The target is an MPN domain-containing protein from Pontiella.

Target sequence: MVLRLETELMVRESEIDGTLITSPEHVENCLGELKSAAQECFCLLAINAKQRLIEKHIVSLGTLTSALVHPREVFRCLLMCSAASVILVHNHPSGDPAPSAEDIKITRQLVSAGEIMGIKVLDHVILGETALSLREAGLVKF

Starting nanobody, numbered sequentially along the chain: QVQLVESGGGLVQVGGSLRLSCVVSGSVSSTEVMGWYRQAPGKRREMVADITSSGSTYYAGSVKGRFTISRDNAKKTSYLQMNNVKPEDTGVYYCRLGGYLGYWGQGTQVTVSS

The two are predicted to dock like this:
Amino acid sequence: MVLRLETELMVRESEIDGTLITSPEHVENCLGELKSAAQECFCLLAINAKQRLIEKHIVSLGTLTSALVHPREVFRCLLMCSAASVILVHNHPSGDPAPSAEDIKITRQLVSAGEIMGIKVLDHVILGETALSLREAGLVKF
Amino acid sequence: QVQLVESGGGLVQVGGSLRLSCVVSGSVSSTEVMGWYRQAPGKRREMVADITSSGSTYYAGSVKGRFTISRDNAKKTSYLQMNNVKPEDTGVYYCRLGGYLGYWGQGTQVTVSS
């Protein structure tokens, strides 16, 4: 299986060190460029114990599936940067931020894995024309 | 049940000073970041300042040198000293405790008059 090294390199160029992320709107501002992307992109906002953003990772490009967004790969990225928590983000090129059944399934898997790994998944924000927080909408138990 | 109560807002003349206070009640870790945010009419809520439990401070560029954040960990209180205020400092000031899953106060109005 070929690793997606170019995706990890692209994320490492983001220098939002020390930023305190306080809302889904702040997430939207941090990753606003994804709203216009032609493909679905799944990103991680890695956050330290003081709640500050320490890295952005793009984990997958293209249609979101559990094979491409596997807990193994997500948590490898998060452990490498010593994250204490994470916000999941992906875009819907259609502009409709409503989650698919697969979005919900992947989210629940990652939440469960995060509890085991000790890296809390704080939310999943879907970017369309507007941002939708799965936590605020009550669609997933975090 | 964590509550954040702001006080000290009101009317202040351009160039004047105002001190905001935020008292945190309830069971909360003393290691949380405390901060102040503001929202002007028609604008998004923006960070003004925050302070770590160890005393490290961070400021928005628009207030650096004019505003000072401090905290008293024993009293679970943060303070925002606003000096040399400008009309653009007008807005609702919100106390913040913690990050993404943190808490907001109800807000206190600051109005800078010419």

All structures and effects described here are computed predictions, not experimental measurements.

In the binder's CDR3, Arg96 rests against target Thr22, and Gly99 grazes target Leu20, Ile21, Thr22 and Gln51. Is the R96E/G99V mutant a worse binder than the starting design? Yes, it is predicted to bind far worse, and no reliable complex emerges. Either reversing a charge or crowding the glycine's position could be responsible.

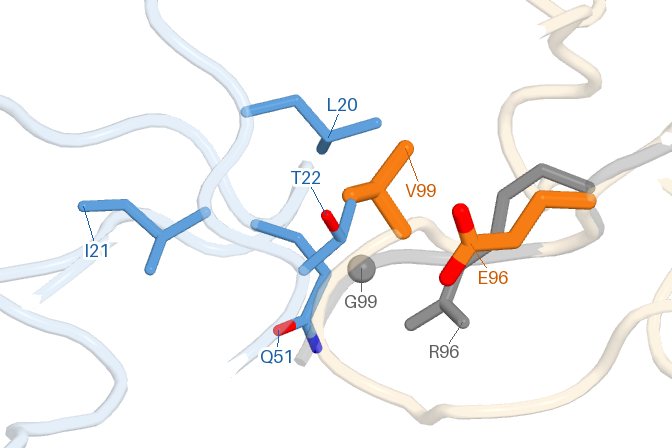
R96E/G99V overlaid on the earlier pose near target Leu20, Ile21, Thr22 and Gln51, with old side chains gray, new ones orange and target residues blue. These views use one predicted model apiece and draw its polar contacts as dashes; the discussion ignores those that don't recur across predictions.

How does R96S rate on its own, replacing the arginine that lies against target Thr22? Very harmful, the prediction suggests. The mutant finds no dependable pose, perhaps because serine is too short to take over arginine's packing.

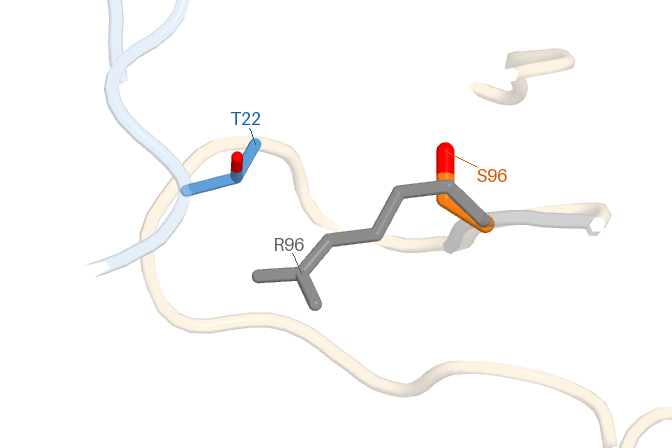
R96S overlaid on the earlier pose beside target Thr22.

Binder Tyr100 pairs backbones with target Ile21, hydrogen-bonds to Asp123, and packs against Ile21 through Pro24, Ile87, Leu122 and Asp123. Its CDR3 neighbor Leu101 touches target Lys120, Leu122 and Arg135. Is the binder improved by Y100K/L101F? It appears not; predicted binding worsens sharply, with no trustworthy placement. Lysine seems a poor fit for this partly hydrophobic site, though phenylalanine may share the blame.

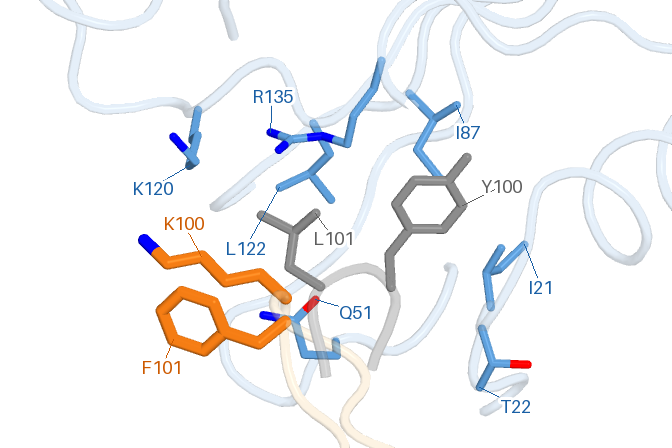
Y100K/L101F overlaid on the earlier pose among target Ile21, Ile87, Leu122 and Arg135.

In CDR2, binder Thr52 brushes target Arg52, and binder Tyr58 packs against it. Does T52N/Y58H make a worse binder? No, it is predicted to bind better, and it becomes the incumbent, the best design so far. Asn52 makes no lasting contact, while His58 hydrogen-bonds to target Arg52. Histidine's ring nitrogens may suit this charged patch, but the two replacements are not separated here.

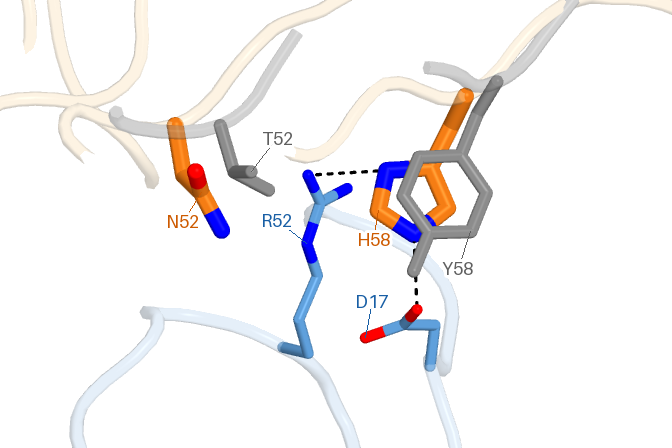
T52N/Y58H beside target Asp17 and Arg52.

The incumbent's Val33, in CDR1, packs on target Leu20. Its Gly98 skims target Leu20 and Gln51, and its Gly99 backbone hydrogen-bonds to Gln51. How does V33Y/G98L/G99L rate? Severely harmful to predicted binding, with no credible docking. All the new side chains are larger, so crowding is plausible.

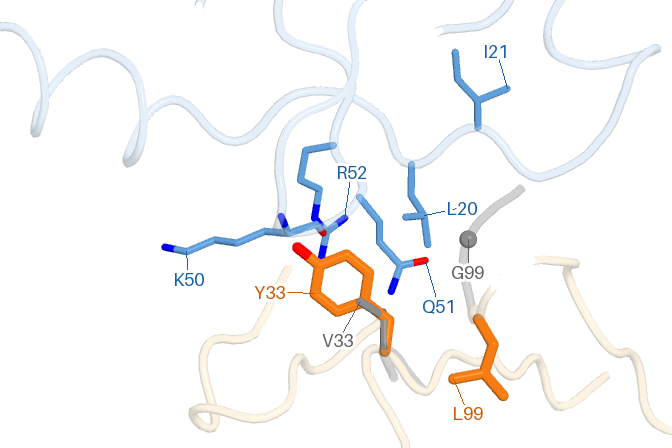
V33Y and G99L overlaid on the earlier pose near target Leu20, Lys50 and Gln51.

Is the binder improved by V33L/H58F, replacing the valine against target Leu20 and the histidine bonded to target Arg52? It appears not; modelled binding falls steeply and the pose is uncertain. Phenylalanine cannot make histidine's hydrogen bond, and leucine may be too bulky.

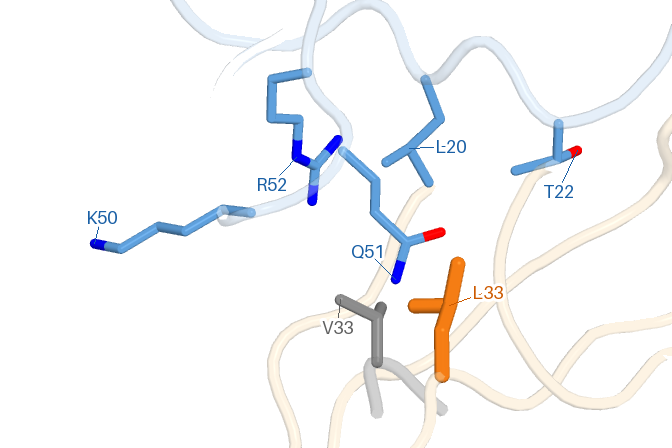
V33L near target Leu20, Gln51 and Arg52.

Binder Gly99 bonds to target Gln51 through its backbone. Is the G99D mutant worse than the incumbent? Yes, it is expected to bind much worse, and it cannot be placed with confidence. Glycine fits tight spaces and allows unusual backbone angles, either of which this position may require.

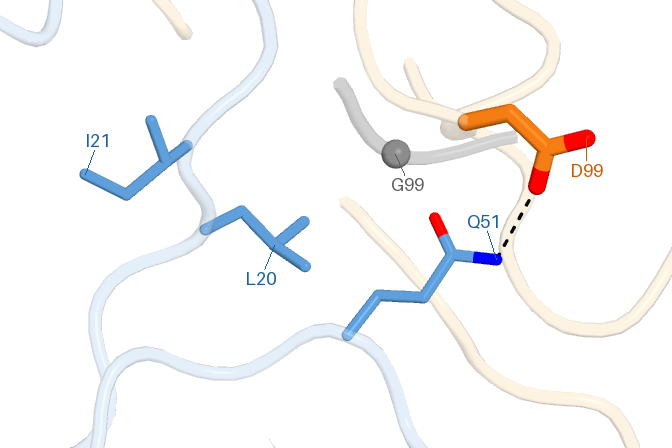
G99D near target Leu20, Ile21 and Gln51.

Binder Arg96 packs on target Thr22 and hydrogen-bonds to its backbone, while Gly98 lightly touches target Leu20 and Gln51. How does R96K/G98Q rate? Strongly harmful in the prediction, leaving no convincing complex. Keeping the positive charge is not enough in this pairing: arginine's flat, bond-donating tip may matter, or glutamine may not fit.

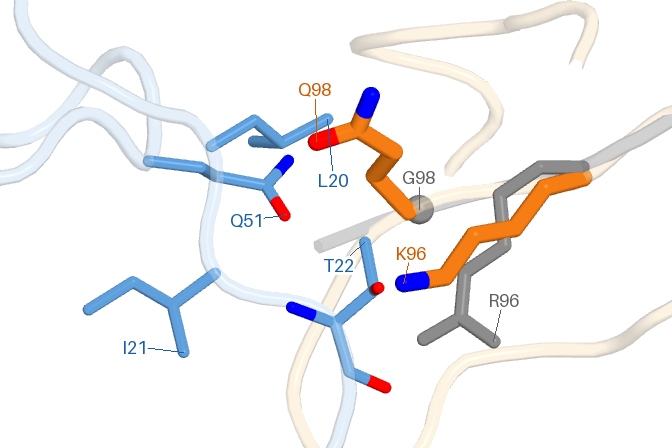
R96K/G98Q overlaid on the earlier pose near target Leu20, Thr22 and Gln51.

Is the binder improved by V33P, at the CDR1 residue that leans on target Leu20? It appears so; predicted binding improves, and this mutant becomes the incumbent. Pro33 packs on both Leu20 and Gln51, while binder Asn52 and Ser56 gain hydrogen bonds to target Asp17. The compact, rigid ring may seat the binder so that CDR2 reaches its partners.

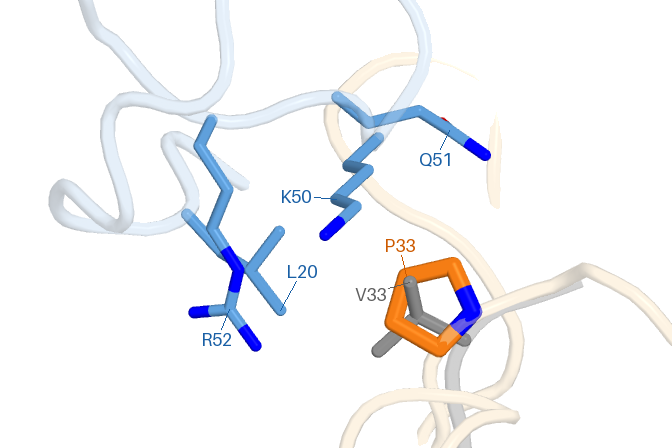
V33P near target Leu20, Lys50, Gln51 and Arg52.

Binder Pro33 now sits on target Leu20 and Gln51, and CDR2's Ser56 bonds to target Asp17. Does P33F/S56K make a worse binder? Yes, far worse by prediction. Phe33 additionally reaches target Lys50 and Arg52, but Lys56 finds no stable partner. The binder also loses Glu32's bond to Gln51, Asp50's packing on Leu20 and Asn52's bond to Asp17. The large ring may gain its contacts by displacing its neighbors.

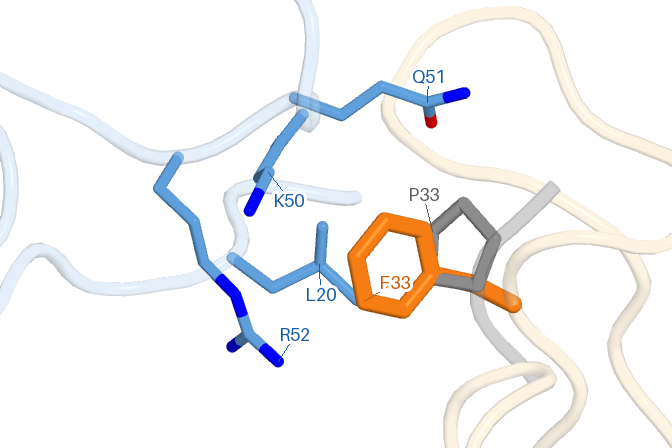
P33F near target Leu20, Lys50, Gln51 and Arg52.

Binder Asn52 and His58 each hydrogen-bond to target Asp17 and Arg52, His58 also packs on Asp17, and Leu101 lies against target Leu122 and Arg135. How does N52T/H58Y/L101I rate? Harmful to predicted binding, most likely. Thr52 has no steady contact, and Tyr58 bonds to Asp17 but only packs on Arg52. Ile101 keeps just Arg135, and binder Ser56 releases Asp17. A thinner polar network and the lost Leu122 contact could both contribute.

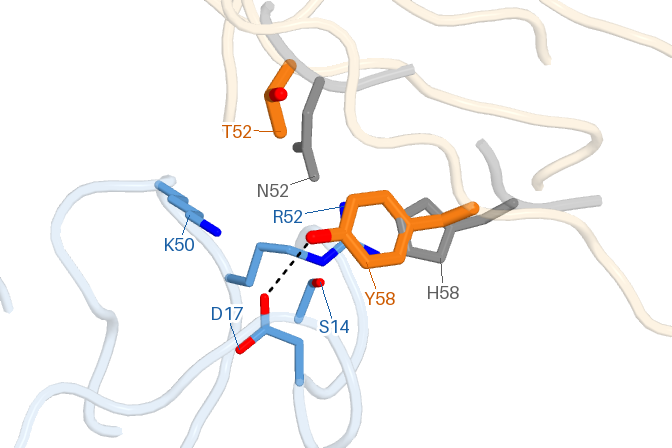
N52T/H58Y near target Ser14, Asp17, Lys50 and Arg52.

Is the binder improved by S56R/R96L/G99N, at residues that bond to target Asp17, Thr22 and Gln51 respectively? It appears not; computed binding is far weaker, with no settled pose. Leucine cannot supply arginine's hydrogen bond, and Gly99 again gains a side chain, but no single cause can be isolated.

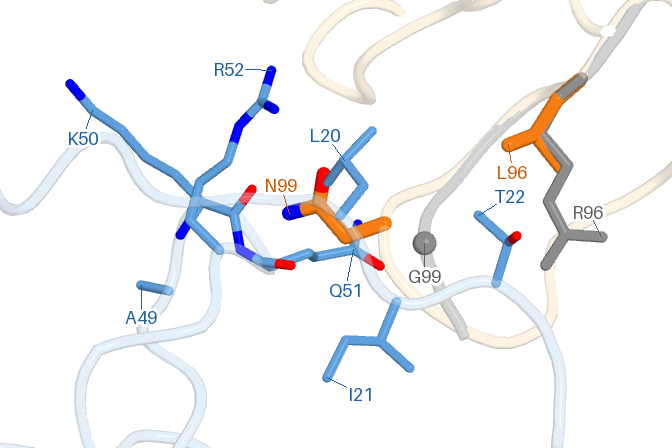
R96L and G99N overlaid on the earlier pose near target Leu20, Thr22 and Gln51.

Is N52I/H58Y/L101I worse than the incumbent, whose Asn52 and His58 hold target Asp17 and Arg52 and whose Leu101 meets target Leu122 and Arg135? Yes, it is predicted to bind much worse. Ile52 packs on target Lys50, Tyr58 only on Arg52 and Ile101 only on Arg135, while binder Ser56 loses Asp17. This mutant differs from N52T/H58Y/L101I only at position 52, where a wholly nonpolar side chain seems less welcome than threonine.

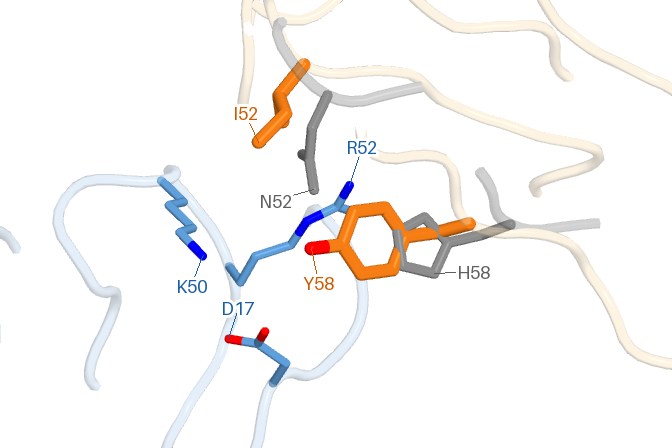
N52I and H58Y near target Asp17, Lys50 and Arg52.

How does N52S/L101V rate, shortening both the asparagine bonded to target Asp17 and Arg52 and the leucine against target Leu122 and Arg135? Very harmful, according to the prediction. Ser52 merely grazes Arg52, Val101 hardly reaches Arg135, and binder Ser56 loses its Asp17 bond. Both side chains probably lack the necessary reach.

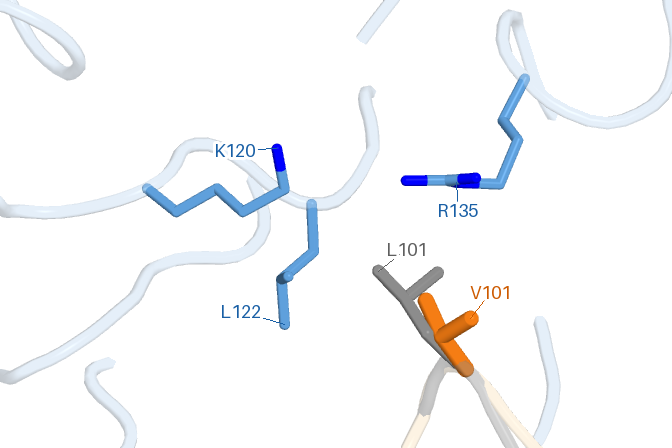
L101V near target Lys120, Leu122 and Arg135.

Binder Thr31 in CDR1 and Ser54 and Thr57 in CDR2 make no lasting contact with the target. Is the binder improved by T31D/S54D/T57A? It appears so; predicted binding is better, and the incumbent takes all three replacements. Asp54 just brushes target Lys50, Asp31 and Ala57 have no steady partners, and binder Ser56 loses its Asp17 bond. The contacts do not explain the gain, though added negative charge near Lys50 might help.

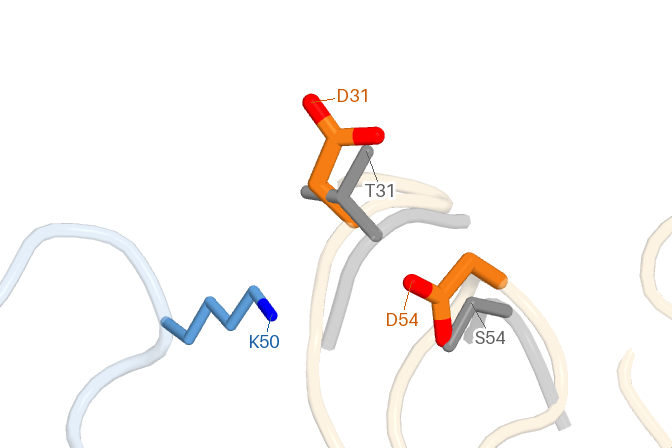
T31D and S54D with target Lys50.

Binder Pro33 packs on target Leu20 and Gln51, and Leu101 on Leu122 and Arg135. Binder Tyr100 bonds to target Ile21 and Asp123 while nestling against Ser23, Pro24, Ile87 and Leu122. Does P33E/Y100F/L101S make a worse binder? Yes, modelled binding drops heavily and no reliable pose remains. The mutant loses tyrosine's hydroxyl and puts polar groups at two packing positions, any of which could be costly.

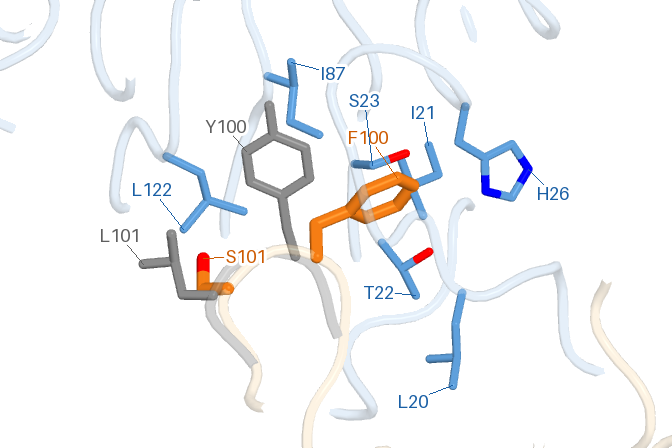
Y100F and L101S overlaid on the earlier pose near target Ile21, Ser23, Ile87 and Leu122.

How does H58Y rate alone, replacing the histidine that bonds to target Asp17 and Arg52? Highly harmful to predicted binding. Tyr58 only packs on Arg52, and binder Asn52 loses its Asp17 bond. Binder Leu101 leaves target Leu122, gaining a backbone bond to Thr22 and packing on Glu136. Histidine appears to support the polar network better than the larger tyrosine, which bonds to Asp17 only in N52T/H58Y/L101I, where the penalty is milder.

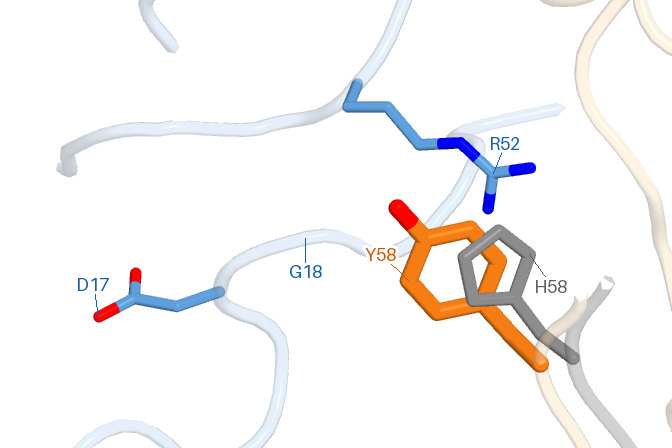
H58Y near target Asp17, Gly18 and Arg52.

Is the binder improved by G99P, at the glycine whose backbone bonds to target Gln51? It appears not; predicted binding is far worse. Pro99 scarcely touches Gln51, and the binder's Arg96 and Tyr100 lose their bonds to the backbones of target Thr22 and Ile21. Binder Leu101 again trades Leu122 for Thr22 and Glu136, and a new salt bridge from binder Asp54 to target Lys50 does not compensate. Proline restricts the backbone and lacks an amide hydrogen, so it probably distorts a loop shape that glycine permits.

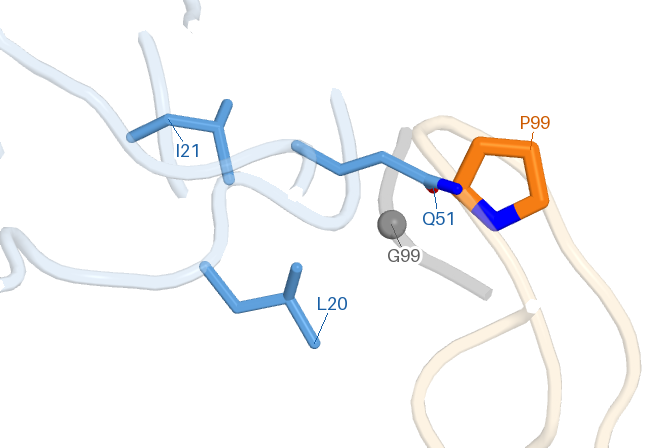
G99P near target Leu20, Ile21 and Gln51.

The best design overall carries T31D/V33P/T52N/S54D/T57A/Y58H. It is predicted to bind far better than the starting design, with a confidently modelled interface.

Final sequence: QVQLVESGGGLVQVGGSLRLSCVVSGSVSSDEPMGWYRQAPGKRREMVADINSDGSAHYAGSVKGRFTISRDNAKKTSYLQMNNVKPEDTGVYYCRLGGYLGYWGQGTQVTVSS

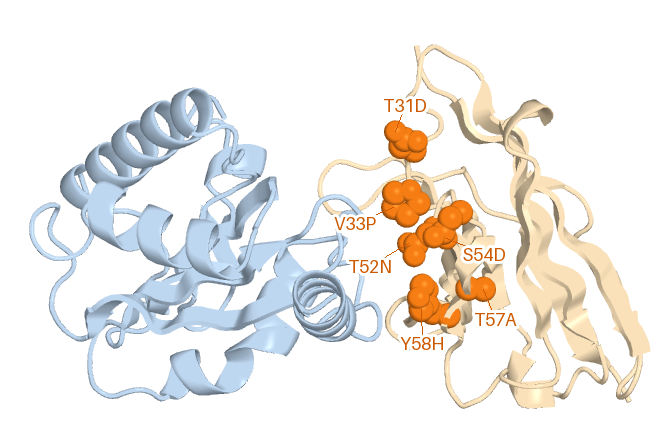
The final complex, with the target pale blue, the binder pale orange and side chains that differ from the start as orange spheres.

Against this target, the predictions favor keeping CDR3 intact. Arg96 reaches the backbone of target Thr22, and Gly99 bonds to Gln51; single replacements at either position are very costly. Tyr100 supplies an aromatic ring against target Ile21, Pro24, Ile87 and Leu122 and hydrogen bonds to Ile21 and Asp123, while Leu101 spans Leu122 and Arg135. Tyr100, Leu101 and Gly98 are only ever replaced in combinations, so the case for each is less direct.

Beside target Leu20 and Gln51, the predictions favor a compact proline at binder position 33. At target Asp17 and Arg52, they favor medium-sized side chains that can both donate and accept hydrogen bonds, namely Asn52 and His58. The binder's Asp50 salt bridge to Arg52, Glu32 bond to Gln51 and framework Arg44 bond to Asn29 complete the interface, though none is tested by replacement. Asp31, Asp54 and Ala57 are favored only as a group.

The predictions argue against bulk at binder positions 33 and 58, shorter or nonpolar residues at 52, beta-branched residues at 101, and giving up Arg96 or Gly99. New contacts are not predicted to pay off when they come at the expense of the hydrogen bonds around them.